# Designing a minibinder for a Rieske domain

The target was a Rieske domain-containing protein from Gemmataceae.

Target sequence: MNLAISPTRMVSVRVCRVDELPIGLGRAFEIGGQSVAIFRTRSERIFALANRCPHKGGPLADGMLAGESVVCPMHSFRFDPQDGACDQPGICAVTTYPVDVVADEVFVQMPQE

Starting minibinder: GRIIVEISSLFSEEDKEMLVDIIESVLKEYGVEPNDYEILEDLYEEDEEFFENEGVLVRPDPNDSEEPDEEVMYELMKKIKKFLLELQKR

This is the structural model for those sequences.
């Protein structure tokens, strides 16, 4: 019989209601000691990323959307919310977090560390 | 480095005028000369870059190899965000 090893747990954290998120803009939340930027698109997609640009630490929640990318407010580097990839060579990806919406409430999946 | 601000044609003339005033006020406060920025007001809403946002983008001029002042960029986006949030409450 194979002994089960518990995987690293993801913790689902309730953050806010959907209607508390501005359309096309971001909002910062403190979740488990991490600053997380959450965006709501005009097409009603919601995504979450670390609120710190890997370039020089710009707060991504204070940026904007360009197409489906998050634009850092300091140097306008663009990050893909699906995988956190930057449009500039040599810049690390930003961490992304899965988001669930249940009964109009936004939950972010955070690793339990 | 030179700053480009792109504004969708979908804003009302009144809102566009207010937005331009906000942008130029920030740039003047930080001593950015008129030759170091451009505001483009005729961008159409079907541009893919505006699809998911509310119609304003701030970016470095792609023809300028020098990066713009990061404090100016941040303050611009902050003031623009504040304006856009106020519009959404109407």

Every structure here was computed, and every gain, loss or tie in binding is an estimate rather than a measurement.

## The binder's loop and third strand

Round 1 combined E52D and E70D. The binder's Glu52, in a loop, hydrogen-bonded to the target's Thr41, Arg42 and Ser43, while Glu70, in the second helix, rested against the target's Met74 and His75. The predicted verdict on binding was much worse. Asp70 added bonds to the target's Lys56 and His75, but Asp52 kept only a contact with Thr41. Losing the loop's hydrogen bonds may have been costly, though neither change was tested alone.

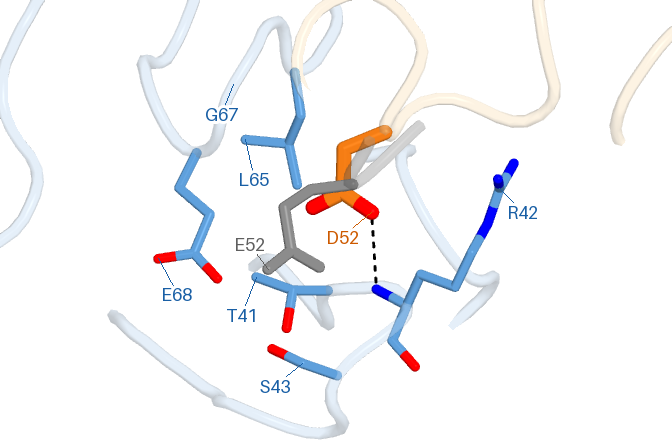
E52D near the target's Thr41, Arg42 and Ser43, with the old side chain in gray, the new one in orange and target residues in blue. These views use one predicted model apiece and draw its polar contacts as dashes; only those that persist from model to model count as bonds in the text.

Round 2 tried L57W in the binder's third strand, where leucine lay against the target's Ala66. The mutation was predicted to compromise affinity severely. Trp57 leaned on the target's Arg78 instead, and the binder's Glu52 lost its hold on Thr41 and the Ser43 backbone. The large ring probably fitted poorly and displaced the neighboring loop.

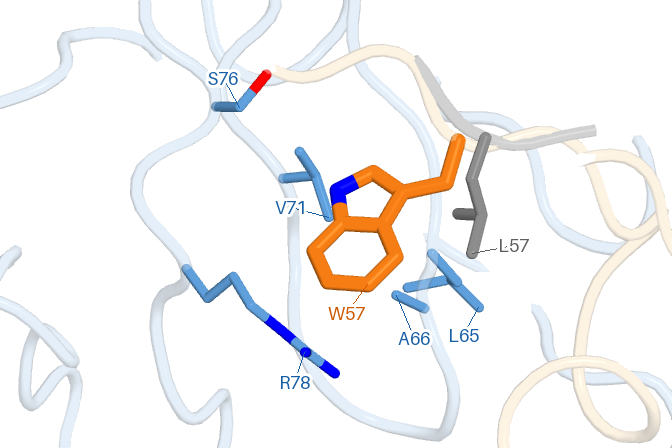
L57W with the target's Ala66, Val71 and Arg78.

Round 3 paired D42E with E49V. The binder's Asp42 had no lasting contact with the target, whereas Glu49 formed a salt bridge with the target's Arg78 and a backbone hydrogen bond with Gly67. Relative to the best design so far, still the starting one, the modelled interaction was weaker. Neither new residue engaged the target, and the binder's Glu52 lost hydrogen bonds too. Valine cannot form a salt bridge, making it the likelier culprit.

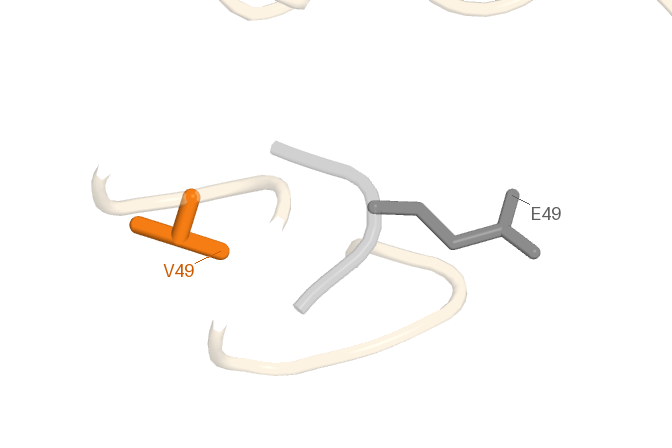
E49V, with the old binder laid onto the new pose and no target residue close enough to draw.

Round 4 made the change F51T. The binder's Phe51 had bonded to the target's Arg42 through its backbone. Swapping in threonine boosted predicted binding, and this became the best design so far. Thr51 only grazed the target's Arg42 and Gly67, while the binder's Val58 gained a contact with the target's Met64. Shedding a ring with no evident job at the interface may have let the binder settle closer.

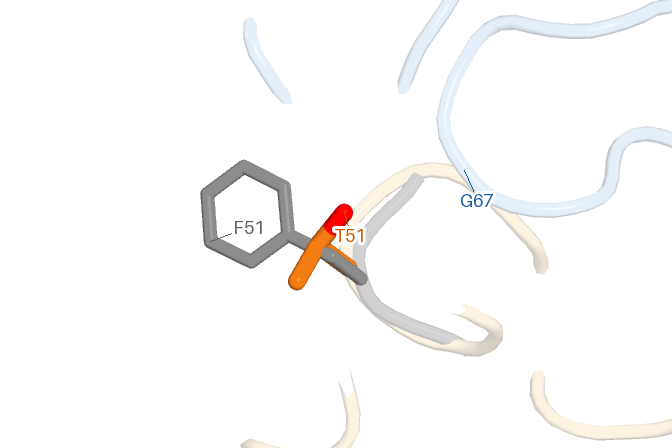
F51T beside the target's Gly67.

## Along the second helix

Round 5 brought E70A and Q88W. The binder's Glu70 touched the target's Met74 and by now hydrogen-bonded to His75; Gln88 lay against the target's Ile23 and bonded to its backbone. Computed binding worsened. Ala70 stayed beside the same residues, and Trp88 spread over the target's Asp19 through Pro22. Both hydrogen bonds were gone, however, and the broader contact apparently did not make up for them.

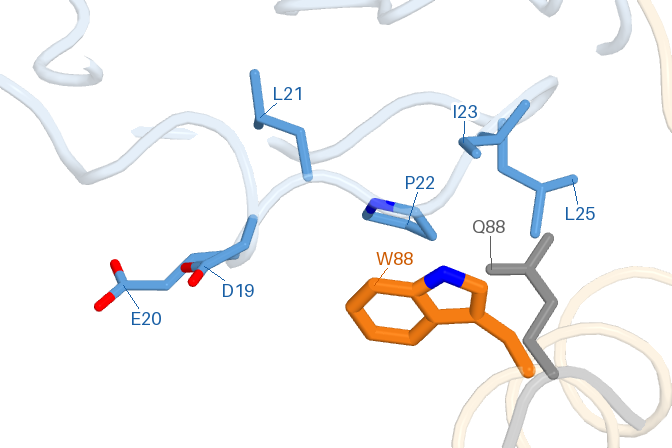
Q88W along the target's Asp19 through Ile23 and Leu25.

Round 6 tried Q88W with I80L. The binder's Ile80 sat against the target's Met64, and Gln88 held Ile23 as before. This pair lowered predicted affinity. Leu80 kept the Met64 contact, while Trp88 moved onto the target's Leu21 and Pro22 without the backbone bond. Tryptophan was common to both setbacks, which cast suspicion on it without isolating it.

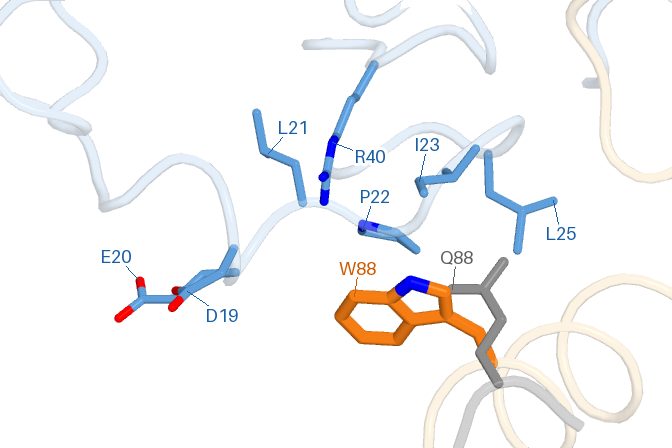
Q88W near the target's Leu21, Pro22, Ile23 and Arg40.

Round 7 combined M77F and L85E. The binder's Met77 touched the target's Met64 and Pro73, and Leu85 touched its Pro22 and Leu25. The modelled interaction grew stronger, and both changes were carried forward. Phe77 kept methionine's partners and also reached the target's Gly63, Val71 and Cys72, while Glu85 only brushed Pro22 and Leu25. A flat, nonpolar ring plausibly filled this hydrophobic patch better, although the gain belonged to the pair.

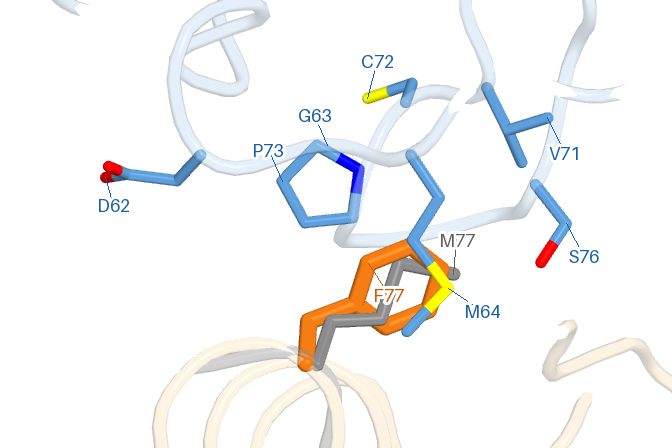
M77F among the target's Gly63, Met64, Val71, Cys72 and Pro73.

Round 8 tested Q88Y alone. The binder's Gln88 now touched the target's Pro22 as well as Ile23 and still bonded to the Ile23 backbone. Placed in the best design so far, the change impaired predicted binding. Tyr88 kept both neighbors but traded the backbone bond for one to the target's Arg40, and the binder's Glu70 lost its packing against His75. As with tryptophan, a ring seemed a poor substitute for glutamine's amide.

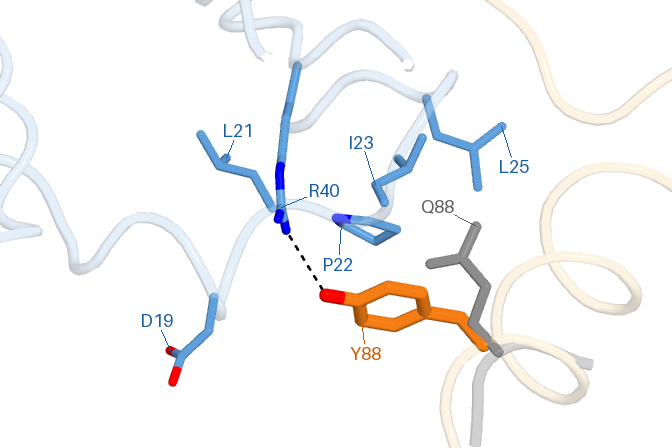
Q88Y with the target's Pro22, Ile23 and Arg40.

## Around the target's Leu25 and Pro73

Round 9 joined E54T to L84F. The binder's Glu54 rested on the target's Ile23, and Leu84 on its Leu25. Predicted binding improved, making this the best design so far. Thr54 settled against the target's Gly24 and Leu25, Phe84 made only glancing contact with Leu25, and the binder's Asn53 lost a backbone bond to Arg42. A small, uncharged residue may suit position 54, but the contacts did not reveal which change helped.

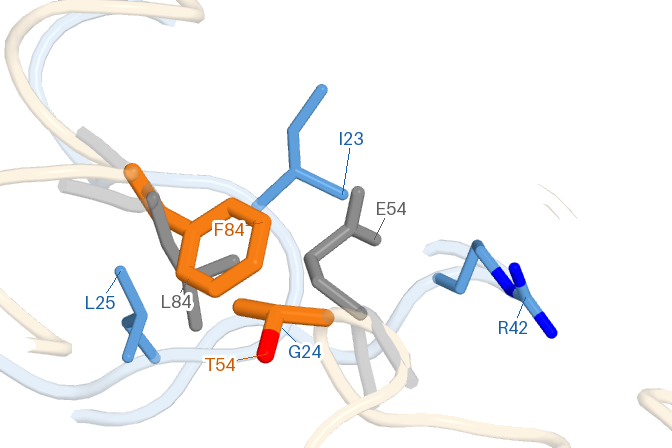
E54T and L84F around the target's Ile23, Gly24 and Leu25.

Round 10 tried E49R with Y74H. The binder's Glu49 still paired with the target's Arg78. Tyr74 lay against the target's Pro59, Asp62 and Pro73, hydrogen-bonding to Asp62 and, backbone to backbone, to Pro73. The mutations reduced computed affinity. His74 preserved those contacts, and Arg49 kept its backbone bond to the target's Gly67 but lost the salt bridge. As with valine, removing the negative charge that faced Arg78 may have hurt.

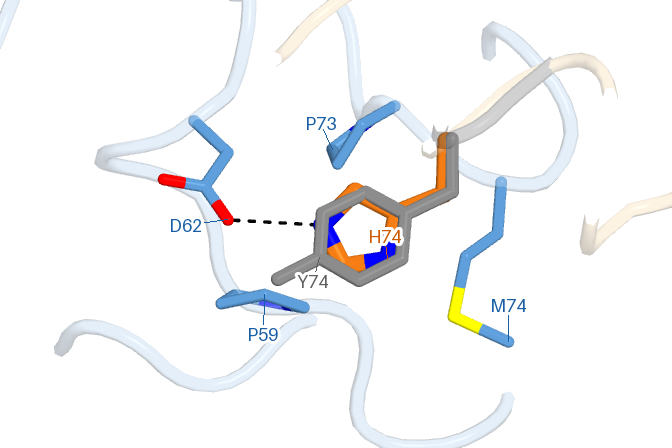
Y74H beside the target's Pro59, Asp62 and Pro73.

Round 11 paired Y74H with E70R. The binder's Tyr74 sat as before, and Glu70 touched the target's Met74 and bonded to His75. Against the best design so far, the predicted interaction was weaker. Arg70 retained only Met74, and His74 this time lost the backbone bond to Pro73. Either loss could have mattered, and a positive charge may have been unwelcome near the target's Lys56.

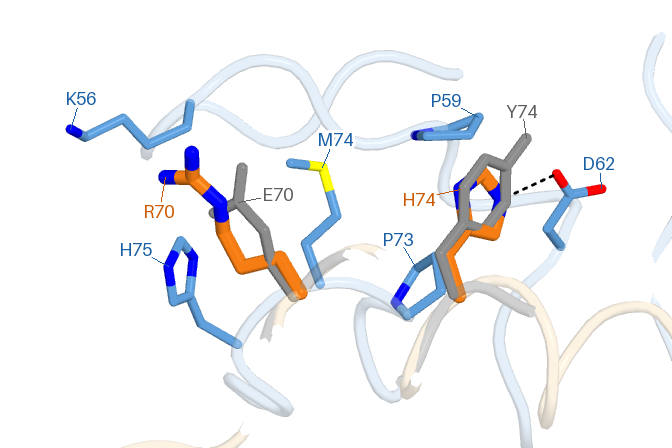
Y74H and E70R with the target's Lys56, Asp62, Pro73, Met74 and His75.

Round 12 made the change T54N, replacing the binder threonine that touched the target's Gly24 and Leu25. The swap left predicted binding about the same, and threonine stayed. Asn54 gave up those contacts for a hydrogen bond to the target's Ile23 backbone, apparently an even trade.

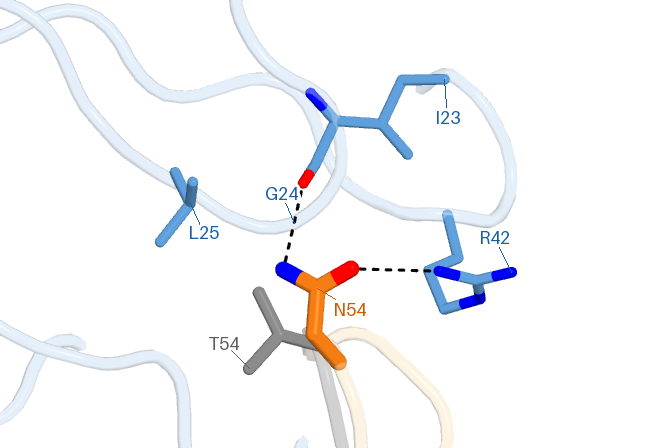
T54N near the target's Ile23, Gly24 and Leu25.

Round 13 tested F77K, where the binder's ring covered the target's Gly63, Met64, Val71 and Pro73. Computed binding worsened sharply. Lys77 hydrogen-bonded to the target's Ser76 and the Cys72 backbone but left Gly63 and Val71, and the binder's Ile80 came away from Met64. The new bonds probably could not repay the cost of losing the ring and placing a charge on a hydrophobic patch.

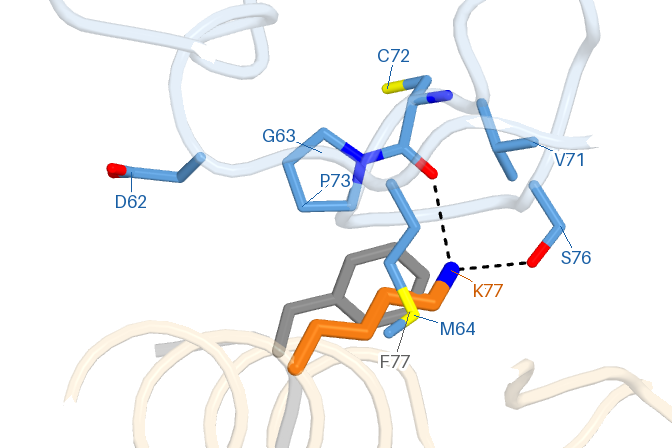
F77K among the target's Met64, Val71, Cys72, Pro73 and Ser76.

## Polar contacts across the interface

Round 14 combined E52N and Q88L. The binder's Glu52 bonded to the target's Thr41, Arg42 and Ser43 and now also formed a salt bridge with Arg45; Gln88 held the target's Pro22 and Ile23. The pair was predicted to cut affinity steeply. Asn52 found hydrogen bonds to the target's Gly67 and Glu68 but lost the salt bridge and the Thr41 bond. Leu88, whose side chain cannot hydrogen-bond, touched only Pro22. Weakening both anchors at once likely explained the drop.

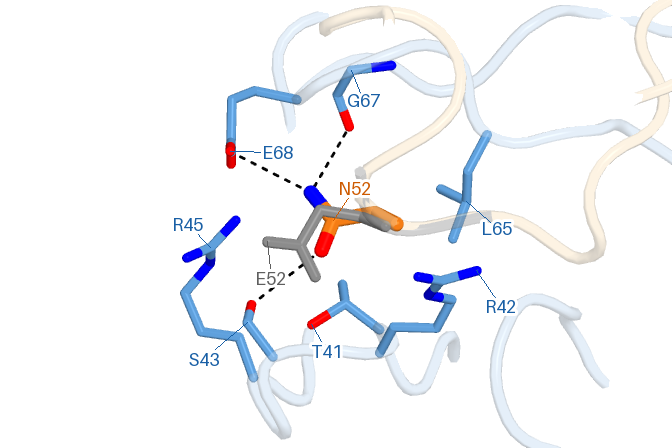
E52N with the target's Thr41, Ser43, Arg45, Gly67 and Glu68.

Round 15 tried Y74R, replacing the binder tyrosine that bonded to the target's Asp62 and Pro73. The modelled interaction became weaker. Arg74 lay along the target's Pro59, Pro73 and Met74, but lost both hydrogen bonds and formed no salt bridge with Asp62. Tyrosine's large ring and polar tip seemed to fit here better than either a flexible cation or the smaller histidine.

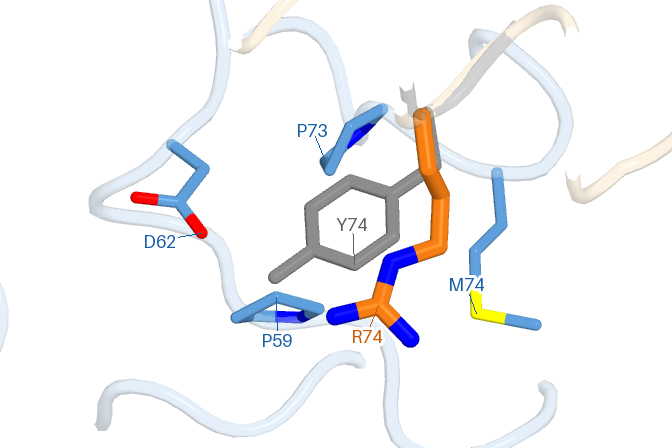
Y74R near the target's Pro59, Asp62, Pro73 and Met74.

Round 16 tested K78Y at a binder lysine with no consistent target contact. The change had little effect on predicted binding and was not kept. Tyr78 just skimmed the target's Asp62, suggesting a position at the margin of the interface.

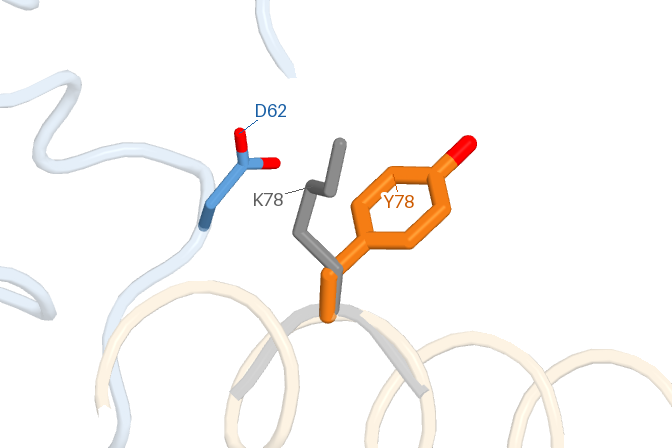
K78Y beside the target's Asp62.

Round 17 put E52D together with F77I. The binder's Glu52 held the target's Thr41 through Ser43 and Arg45, and Phe77 covered the patch around its Met64. The predicted verdict was much worse. This time Asp52 kept the hydrogen bonds and salt bridge, so its shorter side chain could reach them. Ile77 retained the target's Met64 and Pro73 but not Gly63 or Val71. That echoed lysine and pointed toward the missing ring, though aspartate may have contributed.

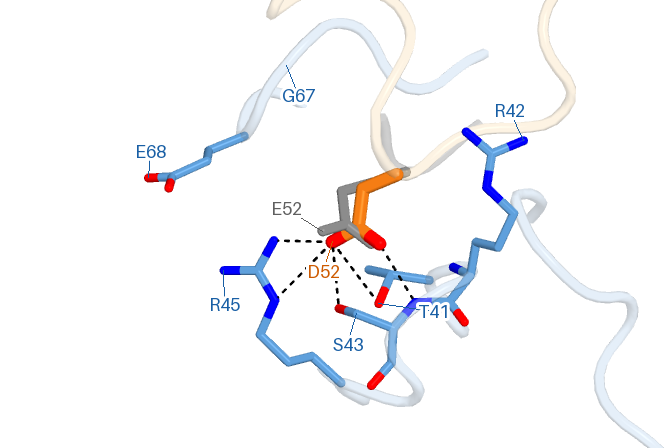
E52D with the target's Thr41, Arg42, Ser43 and Arg45.

## Beside the target's Ser76 and Arg78

Round 18 made the change E67Y in a binder loop, where glutamate only brushed the target's His75. The mutation left computed affinity essentially unchanged and was set aside. Tyr67 nestled against the target's Met74, His75 and Ser76 and hydrogen-bonded along that stretch. The contacts did not explain why this brought no gain.

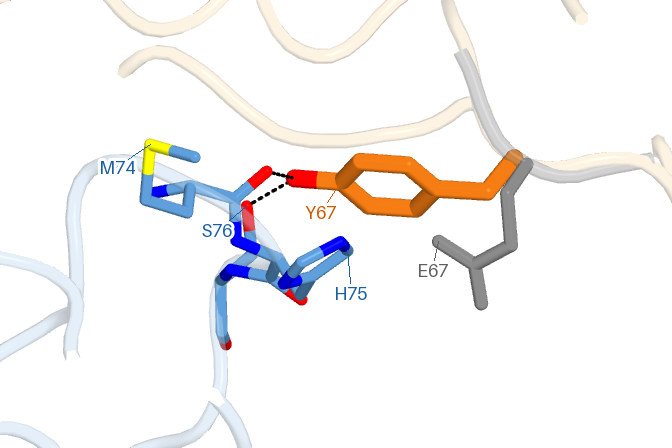
E67Y with the target's Met74, His75 and Ser76.

Round 19 paired E48V with L57Y. The binder's Glu48 lightly touched the target's Gly67, and Leu57 rested on Ala66. Relative to the best design so far, the predicted interaction was weaker. Val48 made no lasting contact, while Tyr57 kept Ala66, reached the target's Val71 and hydrogen-bonded to Arg78. Together with the tryptophan result, this suggested that large rings suit position 57 poorly, though valine's share was unknown.

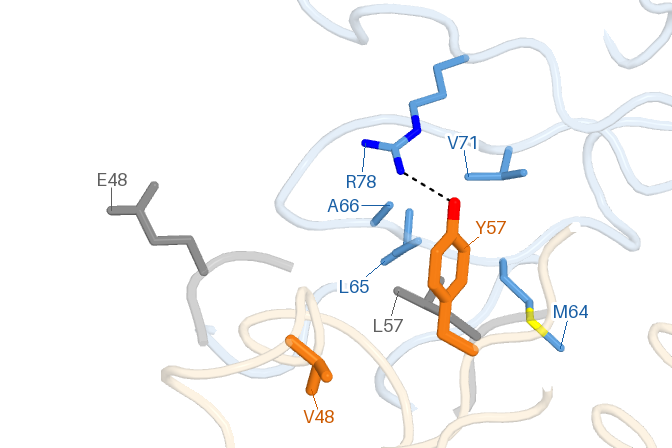
L57Y and E48V with the target's Ala66, Val71 and Arg78.

## What the predictions favor

The overall best design came from round 9 and carried F51T, E54T, M77F, L84F and L85E. It was predicted to bind far better than the starting design, with a confidently modelled interface.

Final sequence: GRIIVEISSLFSEEDKEMLVDIIESVLKEYGVEPNDYEILEDLYEEDEEFTENTGVLVRPDPNDSEEPDEEVMYELFKKIKKFFEELQKR

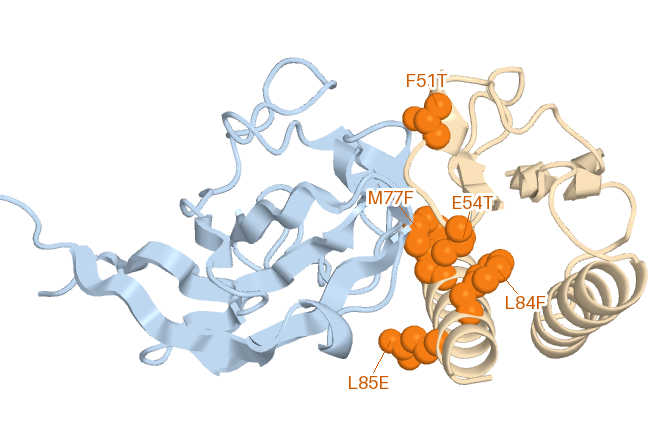
The final complex, with the target in pale blue, the binder in pale orange and side chains that differ from the start as orange spheres.

The predictions favored a binder with a hydrophobic center and polar anchors around it. At the center, the binder's Phe77 covered the target's Met64, Val71 and Pro73, supported by Val58 and Ile80 against Met64. Nearby, the binder's Tyr74 and Lys81 both engaged the target's Asp62.

In the binder's loop, the models favored glutamate at 52, facing the target's Thr41 through Ser43 and Arg45, and at 49, facing Arg78, although these were only changed in pairs. Threonine suited binder position 51, threonine or asparagine suited 54, and leucine suited 57. Along the helix, the preferred residues were Glu70 for the target's His75 and Gln88 for its Ile23 backbone.

The changes to avoid, on these predictions, were a positive charge or loss of the ring at binder position 77, replacement of Tyr74, bulky aromatics at 57 or 88, and removal of the loop's anchoring glutamates. Tyrosine at 67 or 78 was tolerated, but its extra contacts brought no predicted benefit.